Designing a minibinder against a DUF3168 domain-containing protein

This site on a DUF3168 domain-containing protein mixes acidic side chains with nonpolar patches across strands and loops. A binder must cover the nonpolar surface while compensating any charged groups it shields from water.

Target sequence: MSAIVDQSGWLQTRIVGLLKAGATAAADRIYCPVPPAAKFPYVSIGDVQVINQRFECLQGAEYFVTVHAWSRERSKLEIRSLGKQITALLDDADISDGEVSVNTCEIDNSQYIDDPDGNTFHAALTFHVLTD

Starting binder, with three helices: SREKEEARLMFNYLFAQVKKIKSKVKRKEMKDKVLALLYASGQYPPGELMARQQDLLAQIDAIKKAEQ

This is the structural model for those sequences.
Amino acid sequence: MSAIVDQSGWLQTRIVGLLKAGATAAADRIYCPVPPAAKFPYVSIGDVQVINQRFECLQGAEYFVTVHAWSRERSKLEIRSLGKQITALLDDADISDGEVSVNTCEIDNSQYIDDPDGNTFHAALTFHVLTD
Amino acid sequence: SREKEEARLMFNYLFAQVKKIKSKVKRKEMKDKVLALLYASGQYPPGELMARQQDLLAQIDAIKKAEQ
């Protein structure tokens, strides 16, 4: 009857495309995975958590995906700006395409973290996605 | 079951109608209400679930009409 649905690969690829098209401060440096010696600032797409069995009245699934931004600009203005740009592109966005229909996409959590090296600044922006 | 399929189709319709709300604030408010009903949907027998779905649709329709 219901099949296990996993559109996580699609979701990662879709987010990469949307962020590249959005022309953030990371430009086309939107990675999944991050290459060696990536130039700053850049964005990486984290692992996707898939929740399939929560709703009997939904054929799609819930996804949590974290978009990571990385900056070495001495002030934190770049990492804050990049976090705002990513949020503006993805929060409450209609990310559906001809392959996957998405009911909702919204930011769930935002964290801004200084890395232990004291020189790298990190935004972790988690999005909750509900597919049809 | 038929009732589950009907509820699924109505939820998909509700989300599609929410996307048509122009006001970002009102769109987010209605999205949150539809999500809350979806999360609680197992708590209701099918007739009560459908009635609550129809109430949300009426609220969405009223917002969309006011935006015209």
């Amino acid at each position: 009857m219901s099949a296990i649905v996993d559109q996580s690969g699609w979701l990662q690829t879709r987010i990469v495309g949307l962020l590249k098209a959005g022309a953030t401060a990371a430009a086309d440096r939107i990675y999944c995975p991050v290459p060696p010696a990536a130039k700053f600032p850049y964005v990486s797409i984290g692992d996707v958590q898939v929740i399939n069995q929560r709703f009997e009245c939904l054929q799609g699934a819930e996804y949590f995906v974290t978009v990571h931004a990385w900056s070495r600009e001495r002030s934190k203005l770049e990492i804050r700006s990049l976090g705002k740009q990513i949020t503006a592109l993805l929060d409450d966005a209609d990310i559906s395409d001809g392959e996957v229909s998405v009911n909702t996409c919204e930011i769930d959590n935002s964290q801004y973290i200084d890395d232990p090296d004291g020189n790298t600044f990190h935004a972790a922006l988690t999005f909750h996605v509900l597919t049809d | 079951s038929r009732e589950k399929e009907e509820a699924r189709l109505m939820f998909n319709y509700l989300f599609a109608q929410v996307k048509k709300i122009k006001s970002k604030v009102k769109r987010k408010e209605m999205k949150d209400k539809v999500l809350a009903l979806l999360y609680a949907s197992g708590q209701y027998p099918p007739g009560e679930l459908m009635a609550r779905q129809q109430d949300l649709l009426a609220q969405i329709d009223a917002i969309k009409k006011a935006e015209q």

All structures and binding effects here are computed rather than measured. Every edit is to the binder, and each mutant is compared with its parent, the best design so far.

1. Briefly, what does lysine 31 to arginine do to binding? It improves predicted binding, and the edit is kept. On helix 2, both side chains form salt bridges with target Asp92 and Glu106 and rest against Thr104. The partners are unchanged, but arginine's broader charged group may span the two acids better.

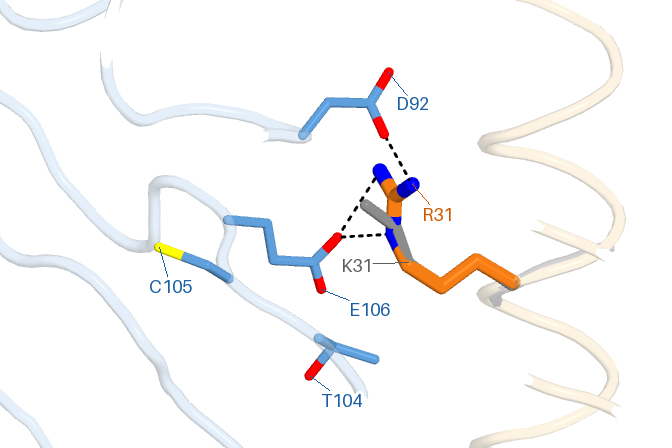
Lysine 31 (gray) to arginine (orange), with target Asp92, Thr104, Cys105 and Glu106 (blue). Only one of the repeated predictions is pictured each time, with dashes for its possible hydrogen bonds; the text follows the consensus of the predictions, so the two can differ.

2. Which way does affinity shift with arginine 27 to serine, leucine 38 to phenylalanine and leucine 49 to methionine? Sharply downward, in the prediction, with no reliable bound arrangement. In the parent, Arg27 pairs with target Asp92, Leu38 meets target Phe55 and Leu58, and Leu49 has no lasting contact. Lost charge or crowding could be responsible.

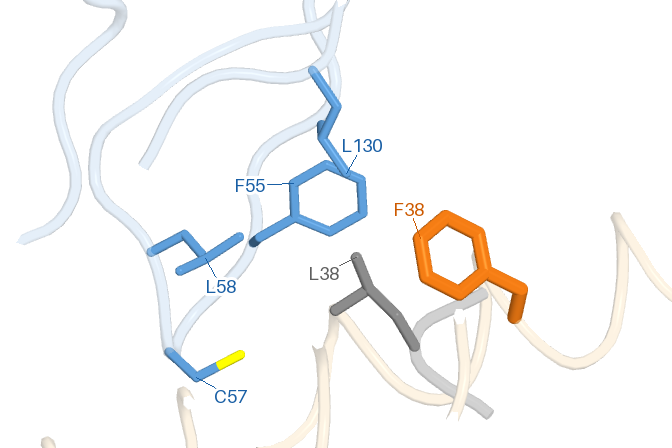
Leucine 38 to phenylalanine, with target Phe55, Cys57, Leu58 and Leu130.

3. Is complex formation favoured or disfavoured by leucine 49 to glutamate? Disfavoured, as modelled. Neither residue on helix 3 consistently touches the target, though binder Arg8 loses contact with target Gln59. An added negative charge may be unwelcome near this acidic site.

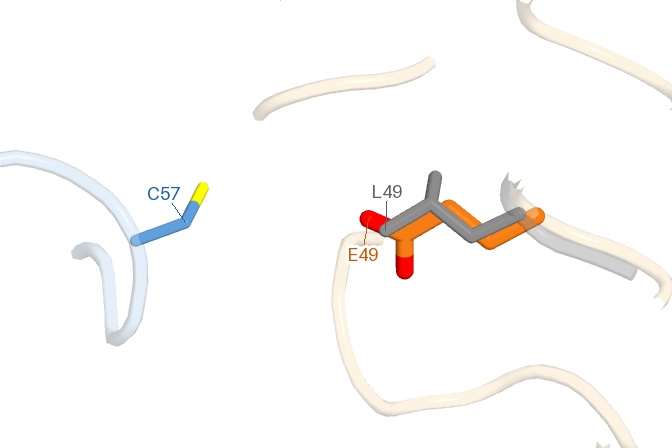
Leucine 49 to glutamate, with target Cys57.

4. Is it true that phenylalanine 15 to leucine impairs recognition? True; predicted recognition suffers greatly, and the binder cannot be placed with confidence. The parent's ring reaches from helix 1 onto target Asn103, Thr104 and Leu130. Leucine is also nonpolar, but probably covers this strand surface less fully.

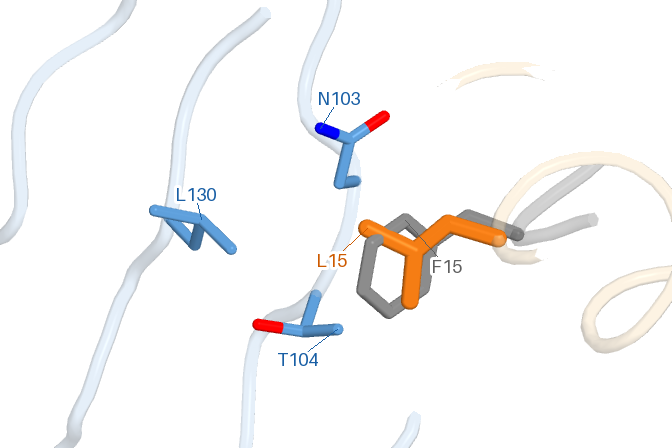
Phenylalanine 15 to leucine, with target Asn103, Thr104 and Leu130.

5. If the edit is lysine 28 to leucine, does binding suffer? Yes, predicted binding suffers badly, and no convincing complex emerges. Lys28 on helix 2 forms a salt bridge with target Glu106. Leucine cannot, which suggests that this charge pair matters.

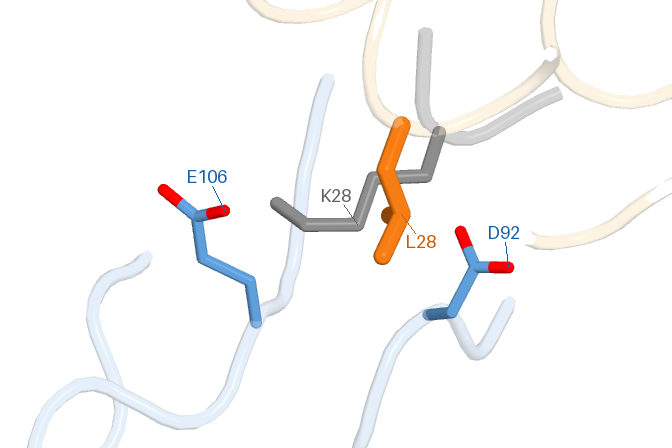
Lysine 28 to leucine, with target Asp92 and Glu106.

6. Do arginine 8 to methionine and arginine 31 to leucine improve binding? No, computed binding is far worse and the docking uncertain. Arg8 pairs with target Asp132 and lies along Cys57, Leu58 and Gln59, while Arg31 bridges target Asp92 and Glu106. Losing these salt bridges probably hurts, though each edit's share is unknown.

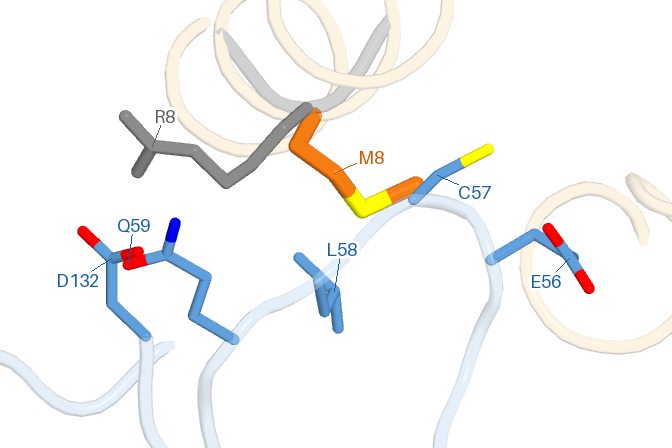
Arginine 8 to methionine, laid onto the parent's pose, with target Glu56 through Gln59 and Asp132.

7. In short, how does arginine 27 to tyrosine affect binding? It severely impairs predicted binding, leaving no dependable pose. Arg27 on helix 2 lies against target Asp92 in a salt bridge. Tyrosine offers bulk and a hydroxyl, which apparently cannot replace that pairing.

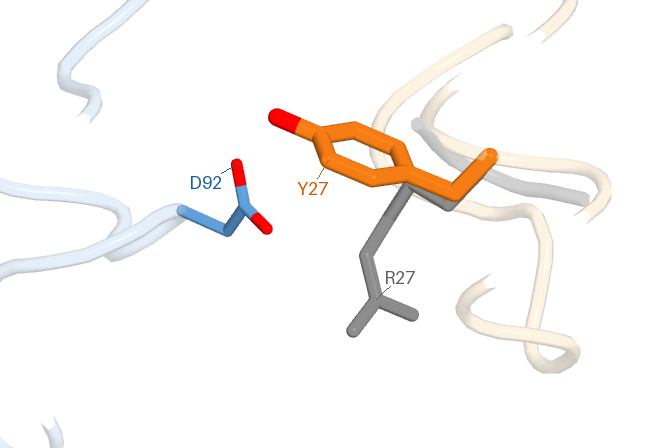
Arginine 27 to tyrosine, with target Asp92.

8. In which direction does lysine 20 to glutamine shift affinity? Neither; expected affinity is about the same, and the parent stays. Neither side chain at this helix 1 position steadily engages the target, so this charge seems dispensable.

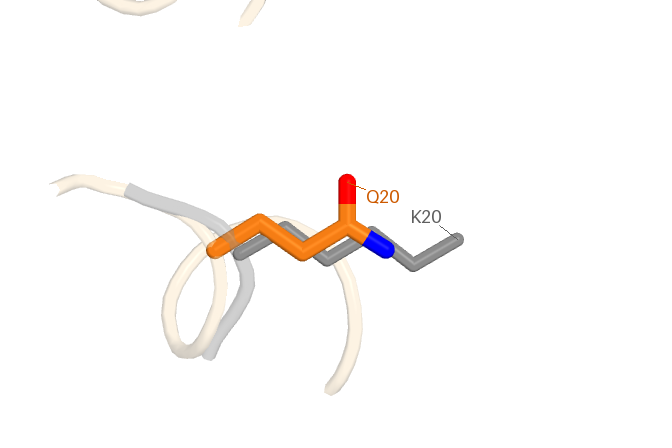
Lysine 20 to glutamine, with no target residue near enough to draw.

9. Does phenylalanine 15 to threonine favour or disfavour complex formation? It strongly disfavours it in the prediction, which settles on no trustworthy placement. Small, branched threonine probably cannot span target Asn103, Thr104 and Leu130 as the ring does.

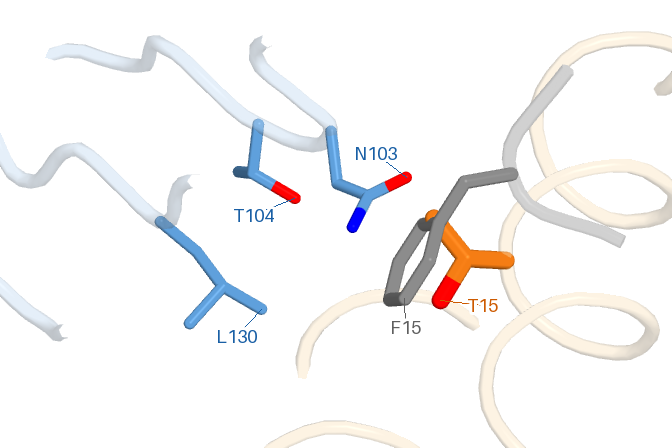
Phenylalanine 15 to threonine, with target Asn103, Thr104 and Leu130.

10. Phenylalanine 15 to glutamine impairs recognition: true? True; modelled recognition is far poorer, with the bound geometry unresolved. Glutamine is longer than threonine, but polar and flexible. Reach alone seems insufficient to replace the ring on target Asn103, Thr104 and Leu130.

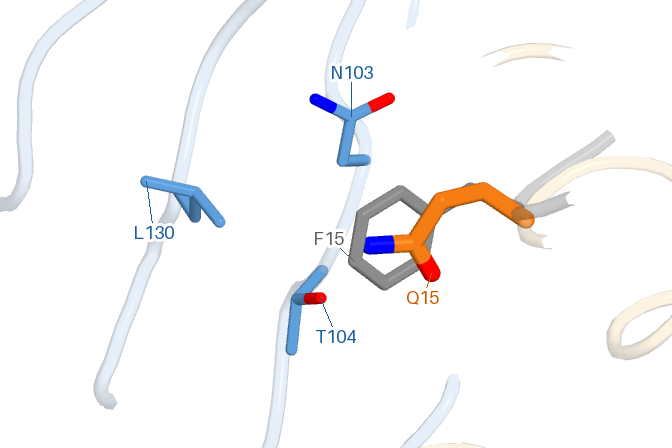
Phenylalanine 15 to glutamine, with target Asn103, Thr104 and Leu130.

11. With lysine 28 to arginine, leucine 35 to isoleucine and serine 41 to alanine, does binding suffer? Yes, it is predicted to. Along helix 2, residue 28 trades target Glu106 for Asp91, residue 35 goes from grazing target Leu130 to nestling against it, and residue 41 still only brushes target Cys57. Binder Asn12 and Lys19 lose packing against target Asp132 and Asp94, respectively. The edits together may disturb how helix 1 sits.

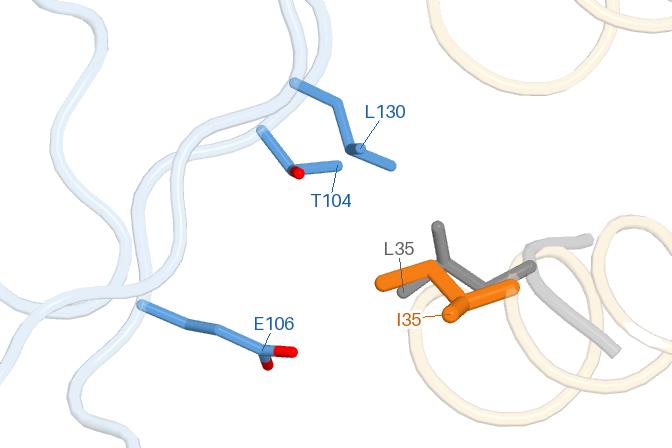
Leucine 35 to isoleucine, with target Thr104, Glu106 and Leu130.

12. Do lysine 4 to arginine and lysine 19 to arginine improve binding? No, they make predicted binding worse. These helix 1 residues still touch target Glu56 and Asp94, respectively, but both salt bridges disappear. Residue 19 also moves its hydrogen bonding from the backbone of target Val102 to that of Ala93 and Asn103. Keeping the charge need not keep the geometry.

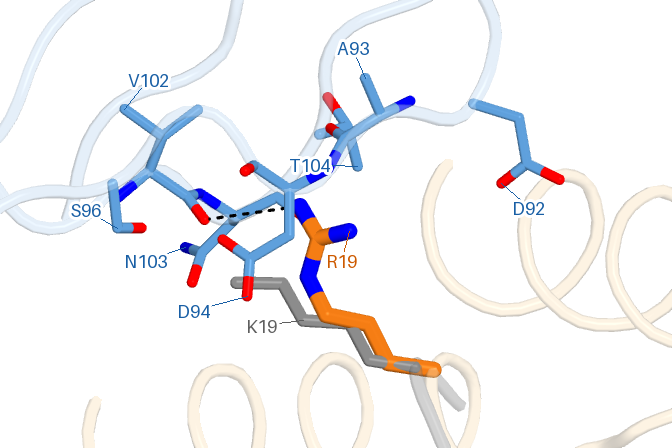
Lysine 19 to arginine, with target residues including Ala93, Asp94, Val102 and Asn103.

13. Briefly, what do phenylalanine 15 to tyrosine and lysine 28 to threonine do to binding? They greatly impair it in the model, and no credible complex appears. Threonine cannot keep the salt bridge to target Glu106, and tyrosine adds a hydroxyl to the ring that meets target Asn103, Thor104 and Leu130. Losing Lys28 might suffice, so tyrosine's own effect remains open.

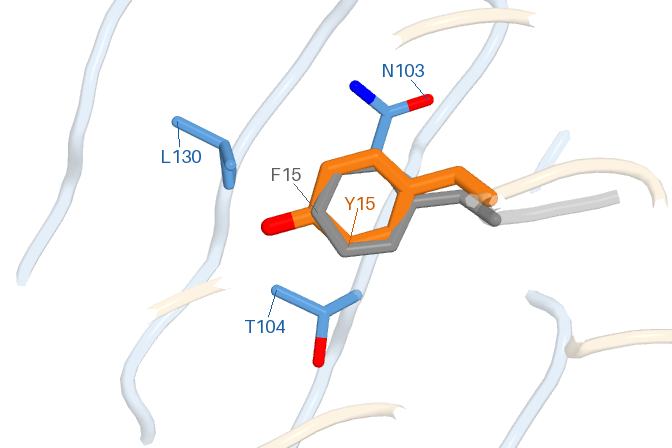
Phenylalanine 15 to tyrosine, with target Asn103, Thr104 and Leu130.

14. Which way does proline 45 to serine move affinity? Upward; predicted affinity rises, and this mutant becomes the parent. Neither loop residue holds a steady target contact, so contacts do not explain the gain. A more flexible loop might let the helices settle better.

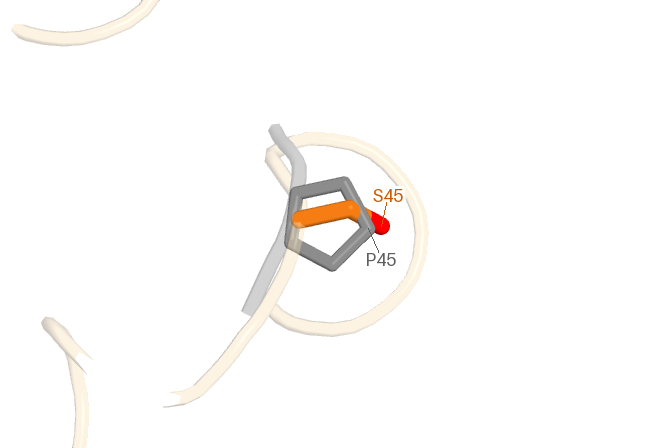
Proline 45 to serine, with no target residue near enough to draw.

15. Is complex formation favoured or disfavoured by phenylalanine 11 to leucine, asparagine 12 to arginine and lysine 26 to leucine? Favoured, as computed, and all three carry forward. On helix 1, residue 11 keeps target Cys57 and adds Leu58, while residue 12 exchanges hydrogen bonds to target Asn103 and Asp132 for a salt bridge with Asp132. Residue 26 stays out of the interface. Binder Leu38 gains target Leu58 and Leu130, binder Leu49 gains target Cys57, and binder Arg8 loses target Leu58. Charge pairing and closer packing may both help, but no edit is isolated.

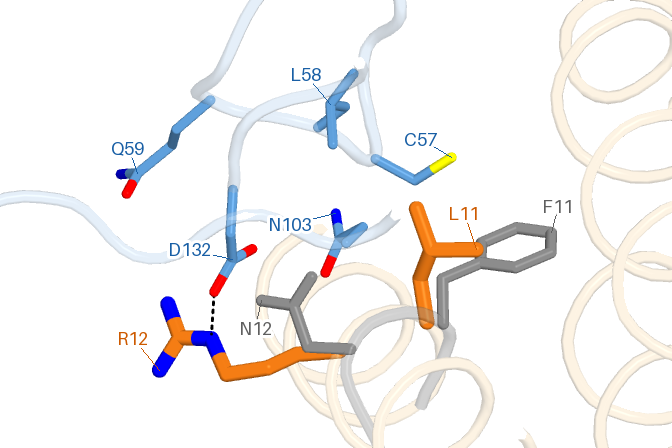
Asparagine 12 to arginine and phenylalanine 11 to leucine, with target Cys57, Leu58, Gln59, Asn103 and Asp132.

16. Is it true that leucine 35 to isoleucine alone impairs recognition? True, according to the prediction. Leucine only skims target Glu106 and Leu130, whereas isoleucine presses against Leu130. However, binder Phe15 loses target Leu130, and binder Leu49 loses target Cys57. The local gain seems to cost packing elsewhere.

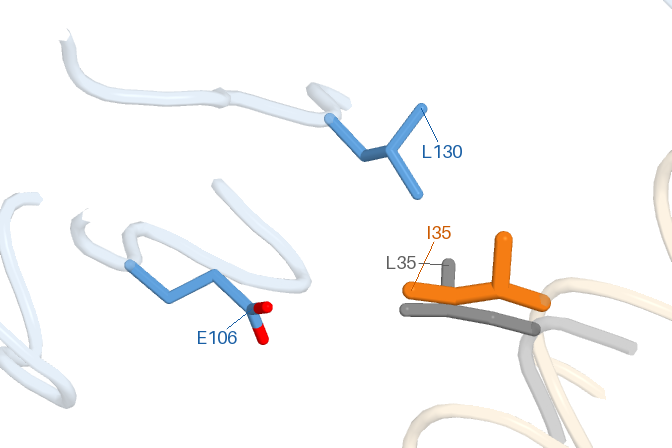
Leucine 35 to isoleucine, with target Glu106 and Leu130.

17. If the edits are lysine 19 to asparagine and tyrosine 39 to alanine, does binding suffer? Yes, modelled binding suffers heavily, and the binder's position becomes doubtful. Lys19 pairs with target Asp94 and hydrogen bonds to the Val102 backbone. Tyr39, on helix 2, leans on target Phe55 and hydrogen bonds to Glu62. The shorter replacements probably cannot reach, and either loss could dominate.

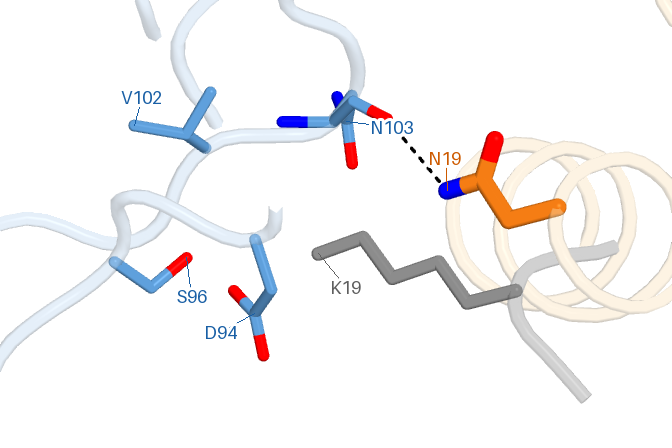
Lysine 19 to asparagine, with target Asp94, Ser96, Val102 and Asn103.

18. Do lysine 4 to isoleucine and glutamine 54 to leucine improve binding? Yes, predicted binding improves, and both are kept. Residue 4 still lies against target Glu56 but gives up the salt bridge, while residue 54 on helix 3 has no persistent target contact before or after. These contacts leave the gain unexplained.

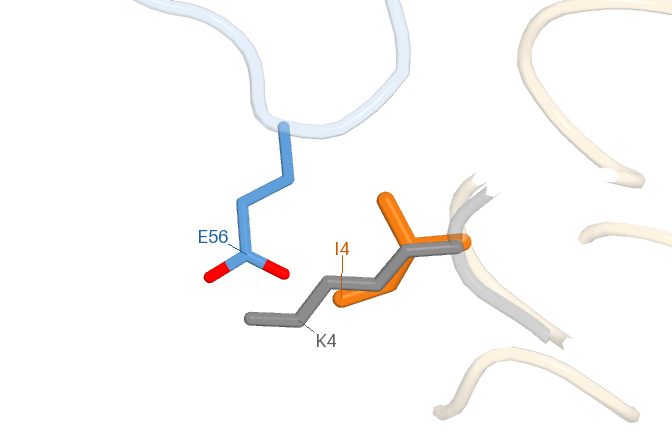
Lysine 4 to isoleucine, with target Glu56.

19. In short, how do alanine 7 to glutamate, lysine 28 to tyrosine and leucine 38 to aspartate affect binding? They impair predicted binding severely, leaving no reliable docking. In the parent, Ala7 brushes target Cys57, Lys28 pairs with target Glu106, and Leu38 sits against target Phe55, Leu58 and Leu130. A lost salt bridge, repulsion between acids and a charge facing nonpolar surface could all contribute.

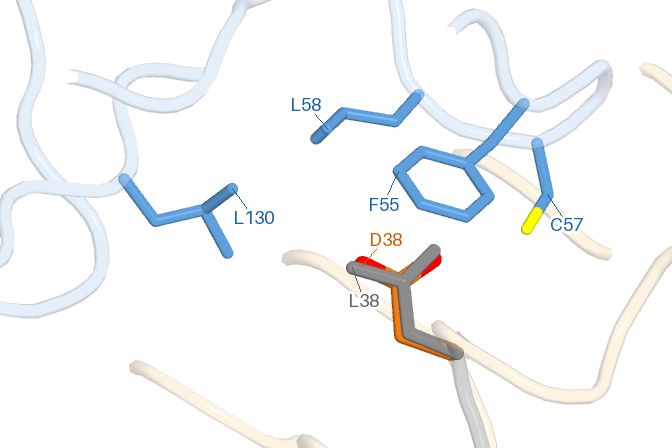
Leucine 38 to aspartate, laid onto the parent's pose, with target Phe55, Cys57, Leu58 and Leu130.

The best design is mutant 18, which has a confidently modelled interface and is predicted to bind far better than the start. Its edits give it Ile4, Leu11, Arg12, Leu26, Arg31, Ser45 and Leu54.

Final sequence: SREIEEARLMLRYLFAQVKKIKSKVLRKEMRDKVLALLYASGQYSPGELMARQLDLLAQIDAIKKAEQ

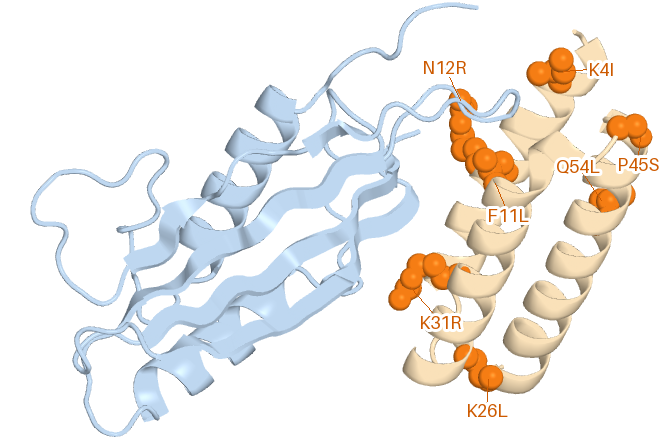
The final complex, with the target pale blue, the binder pale orange and side chains that differ from the start as orange spheres.

What does this target want from a binder? The predictions favour positive side chains placed precisely against its acids: Arg27, Lys28 and Arg31 facing target Asp92 and Glu106. Combined edits give less direct support for Arg12 at target Asp132 and Lys19 at target Asp94.

They also favour an aromatic ring at binder position 15, where phenylalanine covers target Asn103, Thr104 and Leu130. The best design sets binder Leu11, Leu38, Tyr39 and Leu49 around target Phe55, Cys57 and Leu58, with binder Ile4 and Arg8 along the same loop. Away from the interface, serine is preferred to proline at binder position 45.

The predictions argue against shrinking binder Phe15, neutralising positions 27 or 28, putting isoleucine at 35, or placing an acid at 49 and probably 38. Even lysine to arginine needs judging position by position.